# Substitutions in a nanobody against a Paenibacillus peptidase domain protein

The target was the peptidase S24/S26A/S26B/S26C domain-containing protein from Paenibacillus: MVRNELAVIIAKVIENRGSIDVTCYGDAMFPLLRDGNVTTFVRVREEELQIGDVCLFETNEGHLLLYRMIDIDDEQQPAMYTFRGDTCDIPQQPVTFSHIIGKLKAVHRDGKVLYVNHWRSRLLEAAVLQIPFWSKFSRWMANRRYDRASAI

The starting nanobody, numbered sequentially along its chain, was: EVQLVESGGGLVQPGGSLTLSCAASGFTISNYILAWYRQAPGKKRELVAGVLPNGEAFYMDSVKGRFTISRDNAKNSVYLQMNSLRAEDTAVYYCAAFLMSRNNIRYWGQGTLVTVSS

Predicted complex (target, then binder):
Amino acid sequence: MVRNELAVIIAKVIENRGSIDVTCYGDAMFPLLRDGNVTTFVRVREEELQIGDVCLFETNEGHLLLYRMIDIDDEQQPAMYTFRGDTCDIPQQPVTFSHIIGKLKAVHRDGKVLYVNHWRSRLLEAAVLQIPFWSKFSRWMANRRYDRASAI
Amino acid sequence: EVQLVESGGGLVQPGGSLTLSCAASGFTISNYILAWYRQAPGKKRELVAGVLPNGEAFYMDSVKGRFTISRDNAKNSVYLQMNSLRAEDTAVYYCAAFLMSRNNIRYWGQGTLVTVSS
């Protein structure tokens, strides 16, 4: 299977420099990530992964996604990792560590930097993982923010 | 319509230099990762160099120190300066643009041939 070409670029930069900054688009991780945010990804070691981490990974179909880890199944070898967008109801099919390219460290927005280990980000992480129907609420908020901005 | 058009390929002697250009039309390159790939006969297409939206460049080990990638957002173009060319650099060179989004948008050029002949 041909690897996603962007994944190869990102992995090489992380290997050479320890991190990469990439402009991201989409609303799957709203409100953590918003259209046009610059995101910082760092190298990740398998033993450092935790549920709640936001990772850049390649699906089994070769798609490159940036979603939150919601489950680790380490009862088998190799371990399997499950990701889901914060505004999505349906998780992605599980992947092995070889599909995980980097871990989100920071988001750059409006001249400010939001680190994912900051307490505000940990509160959002907890809401996503523990509050029922949070994904539906966050998708609703994302849609209304877009609609209201267009109306002005 | 979206296009990436490479130019600047040709025949060059070992140790020589060549500048490849890639002009984008139908979209603005400002937020795209831009890259050069190459494919030698009978081999798989491989990454050569890339440049991020912020201007930061990276290179594969085989070309580091010899090639320089740059972007000019005002001209909507990306360039590859190739110096100290070797026979193994002979390939068709492709320009590519990547935008990370829900669909992971990618555009490819048609390629330009570079031949390094001893």

All structures and effects on binding described here were predicted by computer, and none was measured.

(1) A57T, in the binder's CDR2, was predicted to be neutral. Alanine had only grazed target R17, and threonine held no lasting contact. Elsewhere, binder R102 came near the like charge of target R139. Position 57 appeared to gain nothing from a hydroxyl and a branch, and the starting nanobody remained the parent sequence.

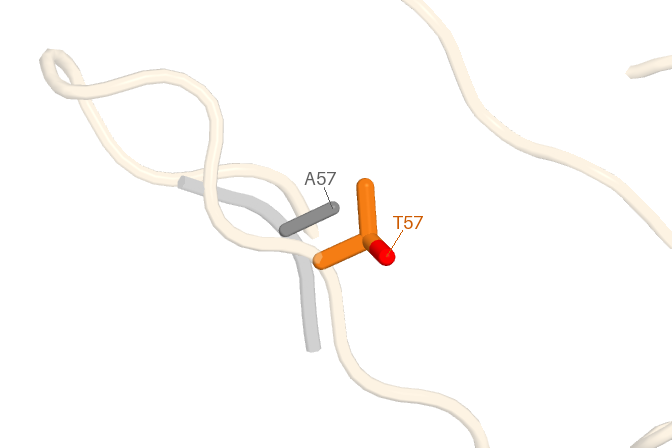
A57T, with the old side chain in gray and the new in orange; target residues, blue in the close-ups, are too distant to be drawn here. Dashes in these pictures mark polar contacts in a single prediction; the text follows the consensus of the predictions, so the two can differ.

(2) With L52H in CDR2, the modelled interaction got much weaker. Leucine had rested against I20 on a target strand, whereas the variant could not be placed reliably on the target. A polar imidazole is plausibly a poor partner for that aliphatic side chain, so the substitution may have spoiled a useful hydrophobic contact. L52 stayed.

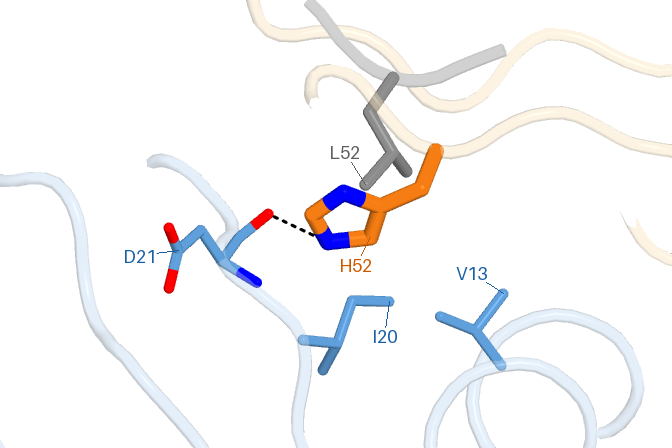
L52H, with target V13, I20 and D21.

(3) R106L, in CDR3, was computed to be unfavorable. Arginine had formed a salt bridge with E5 on a target helix, an interaction that leucine cannot make. The variant gave no trustworthy complex to inspect, but loss of the charge pair was the simplest explanation, and R106 was retained.

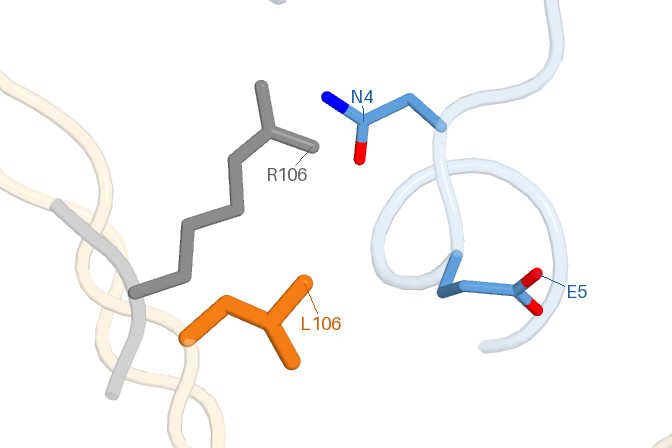
R106L, with target N4 and E5.

(4) The CDR3 substitution L99I left the modelled interaction essentially unchanged. Both isomers lay against target Y25, suggesting that the ring could accept an aliphatic neighbor of this size with either branching pattern. The parent sequence kept its leucine.

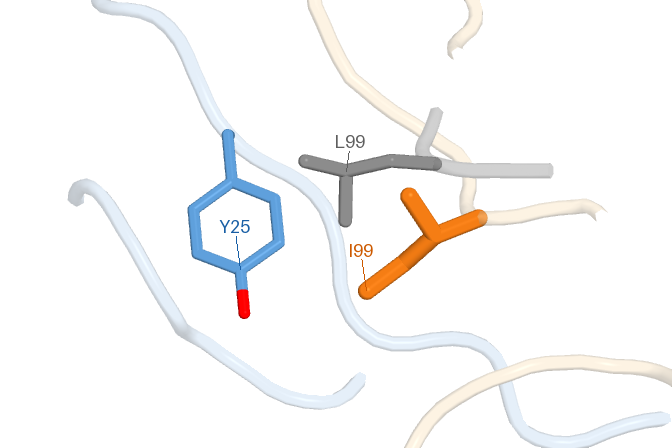
L99I beside target Y25.

(5) R102D, a charge reversal in CDR3, was predicted to be strongly beneficial. Arginine had made only glancing contact with target Y25. Aspartate sat against target G26 and hydrogen-bonded to the backbone of target D27, while its own main chain paired with that of Y25. The shorter residue seemed to fit this target loop well enough to outweigh the nearby negative charge of D27. This variant became the parent sequence.

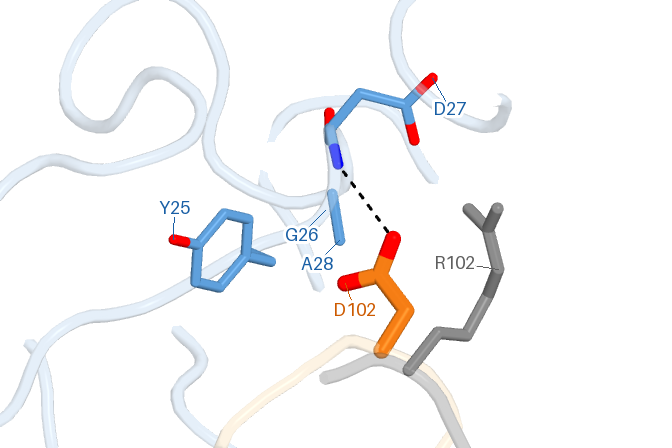
R102D, with target Y25, G26, D27 and A28.

(6) L99F, in CDR3, underperformed in silico and was dropped. Phenylalanine still leaned on target Y25, so the contacts alone did not explain the loss. Taken with the tolerated isoleucine, the result suggested that an aliphatic side chain fitted here better than a larger aromatic ring.

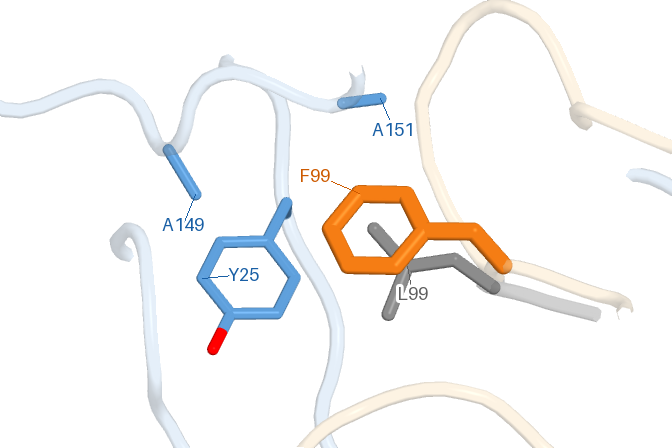
L99F, with target Y25, A149 and A151.

(7) D102Q in CDR3 made the modelled interaction weaker. Glutamine touched target A28 but gave up the contact with G26 and the hydrogen bonds to the target backbone at Y25 and D27. Removing the charge repulsion with D27 apparently did not compensate, which was consistent with a preference for the short aspartate against this loop. D102 was kept.

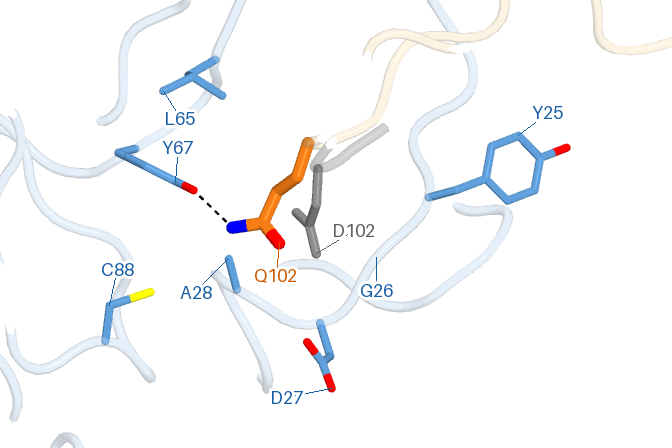
D102Q, with target residues including Y25, G26, D27 and A28.

(8) M100L, in CDR3, was computed to be favorable. Methionine had occupied a hydrophobic patch formed by target L6, V22, C24, L56, L64, L65 and L66. Leucine lost L6, L65 and L66, gained target F41, and preserved the other contacts and the main-chain hydrogen bond to target Y25. Binder N104 also gained a hydrogen bond to target N4. A branched, less flexible side chain may have matched the patch better despite its shorter reach. L100 was carried forward with D102.

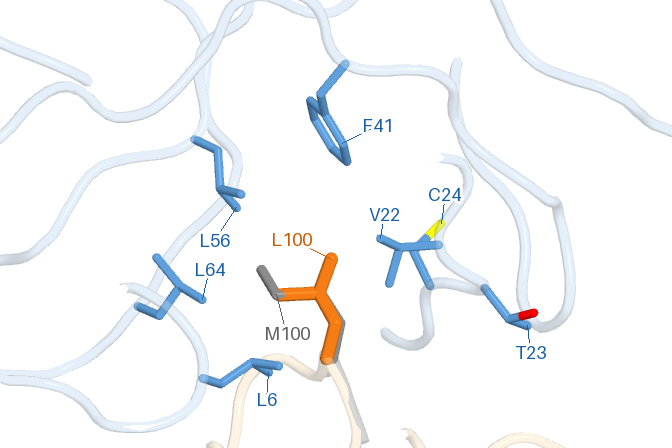
M100L among target L6, V22, T23, C24, F41, L56 and L64.

(9) A variant combining A57T and F58L in CDR2 with D102R in CDR3 was predicted to be deleterious. T57 kept the backbone hydrogen bond that alanine now made to target R17, while L58 exchanged target I9 and V13 for K12. R102 paired with the main chain of target Y25 but lost the contacts with G26 and D27. Binder Y37 gained a hydrogen bond to the backbone of target E5, and binder N104 lost its bond to target N4. Earlier results made the return to arginine a likely contributor, although this variant did not isolate it. None of the substitutions was adopted.

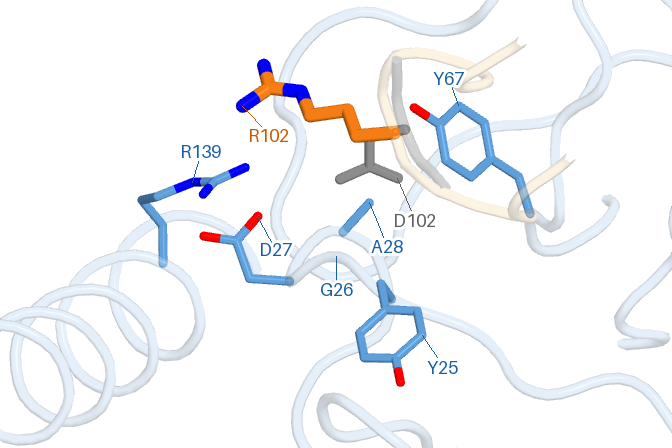
D102R, with target Y25, G26, D27, A28, Y67 and R139.

(10) N31G, in CDR1, performed about as well as the parent sequence in silico. Asparagine had lain against target T23 and Y25 and hydrogen-bonded to the latter, whereas glycine scarcely reached either. Binder D102 also came close to the like charge of target D27. The asparagine contacts seemed to bring little net benefit, but the parent sequence was left as it was.

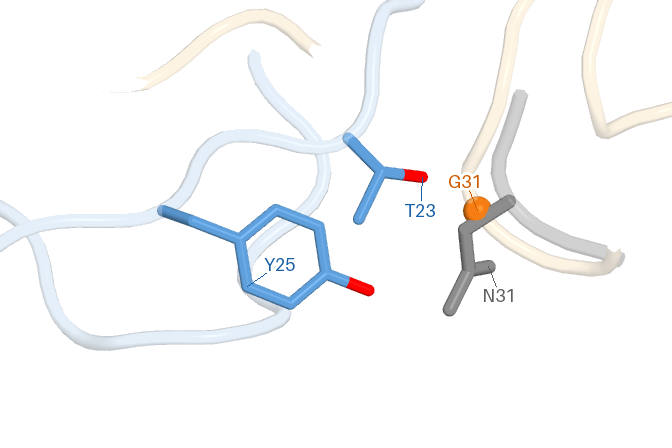
N31G, with target T23 and Y25.

(11) The CDR1 substitution Y32F was computed to be neutral and was not taken up. Neither ring made a persistent contact with the target, which probably explained why the hydroxyl was dispensable. Binder D102 again lay near target D27.

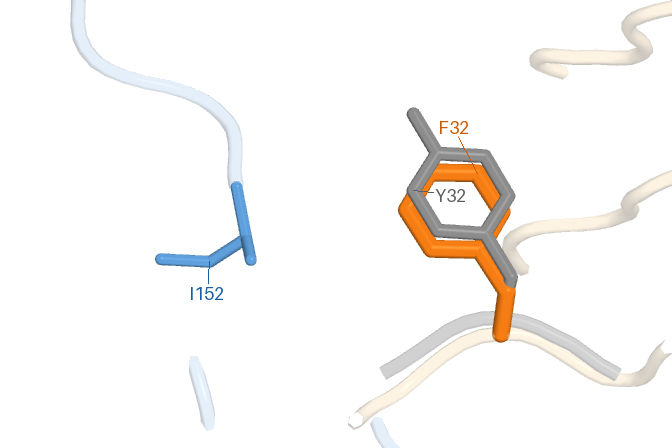
Y32F, with target I152.

(12) F58L alone, in CDR2, made no appreciable difference to the modelled interaction. Phenylalanine had covered I9 and V13 on the target helix. Leucine met target K12 instead, and binder Y37 gained a hydrogen bond to the backbone of target E5. These changes may have offset one another, and the result pointed further toward D102R as the liability in variant 9. F58 remained.

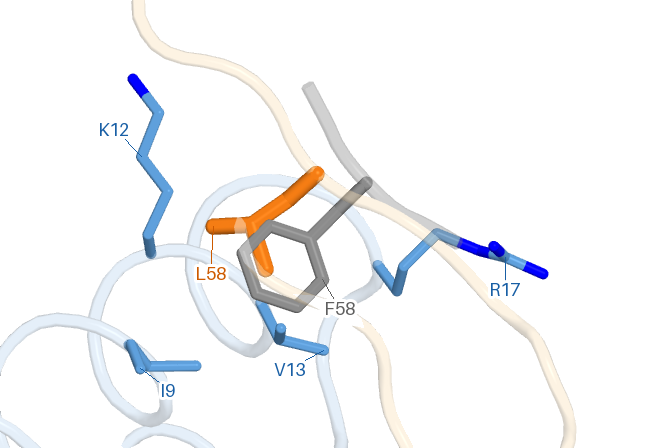
F58L, with target I9, K12, V13 and R17.

(13) Together, L52F in CDR2 and L100I and N104V in CDR3 were computed to be highly unfavorable. In the parent sequence, L52 had contacted target I20 and L100 had filled the hydrophobic patch. N104 had lain against target H63 and L64, hydrogen-bonding to target N4 and the L64 backbone. No reliable binding mode emerged for the variant, which was discarded. Extra bulk at 52, branching next to the backbone at 100 or loss of the amide at 104 could each have contributed.

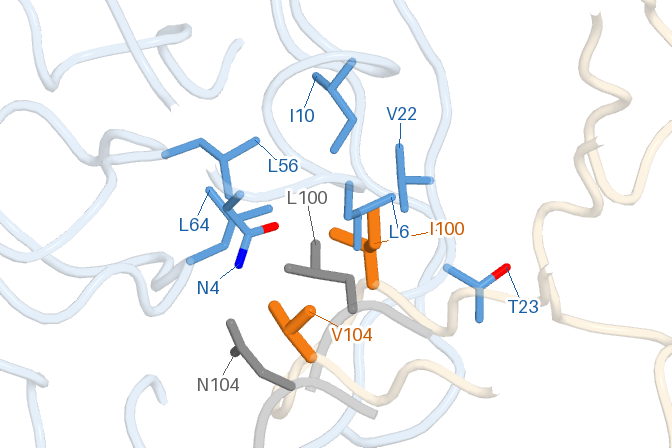
L100I and N104V laid onto the parent sequence's pose, with target N4, L6, I10, V22, T23, L56 and L64.

(14) The combination of N31G and Y32F in CDR1 with P53S in CDR2 outperformed the parent sequence in silico. G31 only brushed target T23 and Y25, and F32 still had no stable target partner. Serine, however, formed a hydrogen bond to target T23, where proline had made no lasting contact. Since both CDR1 substitutions had been neutral singly, this bond was a plausible source of the gain, but P53S was not tested alone and the three may have cooperated. All three entered the parent sequence.

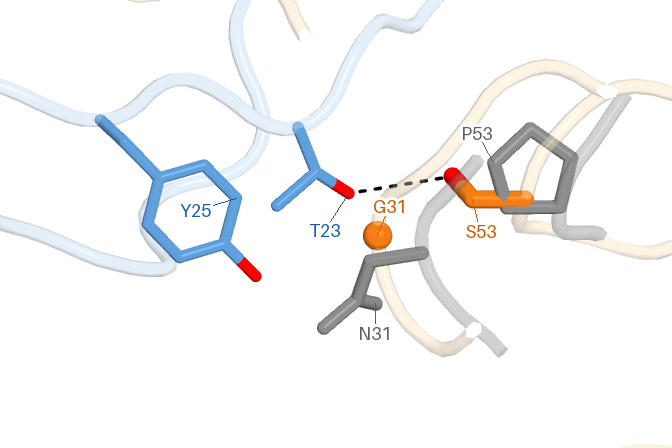
N31G and P53S, with target T23 and Y25.

(15) G31N in CDR1, combined with F98I and S101M in CDR3, was predicted to be severely deleterious. F98 had spanned target E5, L6 and I9, S101 had rested against target Y25, and G31 had made only marginal contact. The variant's position on the target was too uncertain to interpret. Isoleucine may have covered the helix less well, or methionine may have crowded the region around Y25. The return to asparagine seemed less suspect given variant 10, but the effects could not be separated, and none of the substitutions was kept.

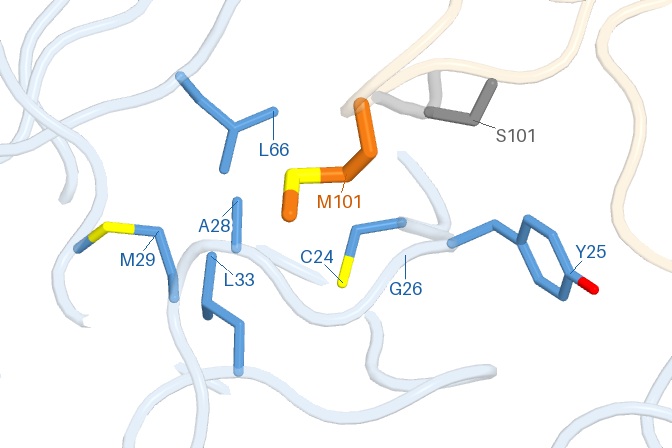
S101M, with target C24, Y25, G26, A28, M29, L33 and L66.

The best design was variant 14, which carried N31G, Y32F, P53S, M100L and R102D and far outperformed the starting nanobody in silico, with a confidently predicted interface: EVQLVESGGGLVQPGGSLTLSCAASGFTISGFILAWYRQAPGKKRELVAGVLSNGEAFYMDSVKGRFTISRDNAKNSVYLQMNSLRAEDTAVYYCAAFLLSDNNIRYWGQGTLVTVSS

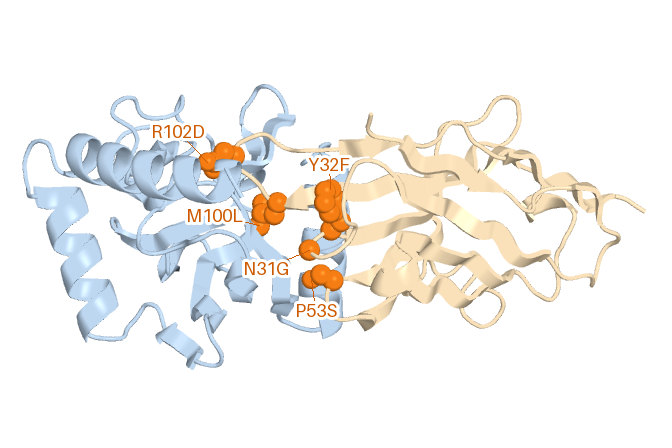
The final complex, with the target in pale blue, the binder in pale orange and the side chains that differ from the start as orange spheres.

Against this target, the predictions favored an interface carried largely by CDR3. They preferred leucine to methionine at binder position 100, in the patch formed by target V22, C24, F41, L56 and L64, with its main chain bonded to target Y25. At 102 they preferred a short aspartate that hydrogen-bonded to the backbone of target D27 and A28, despite the like charge. Position 99 suited leucine or isoleucine against Y25, and 106 suited arginine opposite target E5. The aromatic F98 on the target helix and the amide of N104 also appeared worth preserving, although both were changed only in combinations.

In CDR2, the predictions favored leucine at 52 against target I20 and accepted phenylalanine or leucine at 58. Serine at 53, bonded to target T23, was favored in the company of binder G31 and F32. The predictions argued against histidine at 52, phenylalanine at 99, the longer arginine or glutamine at 102, and trading the salt bridge at 106 for a leucine.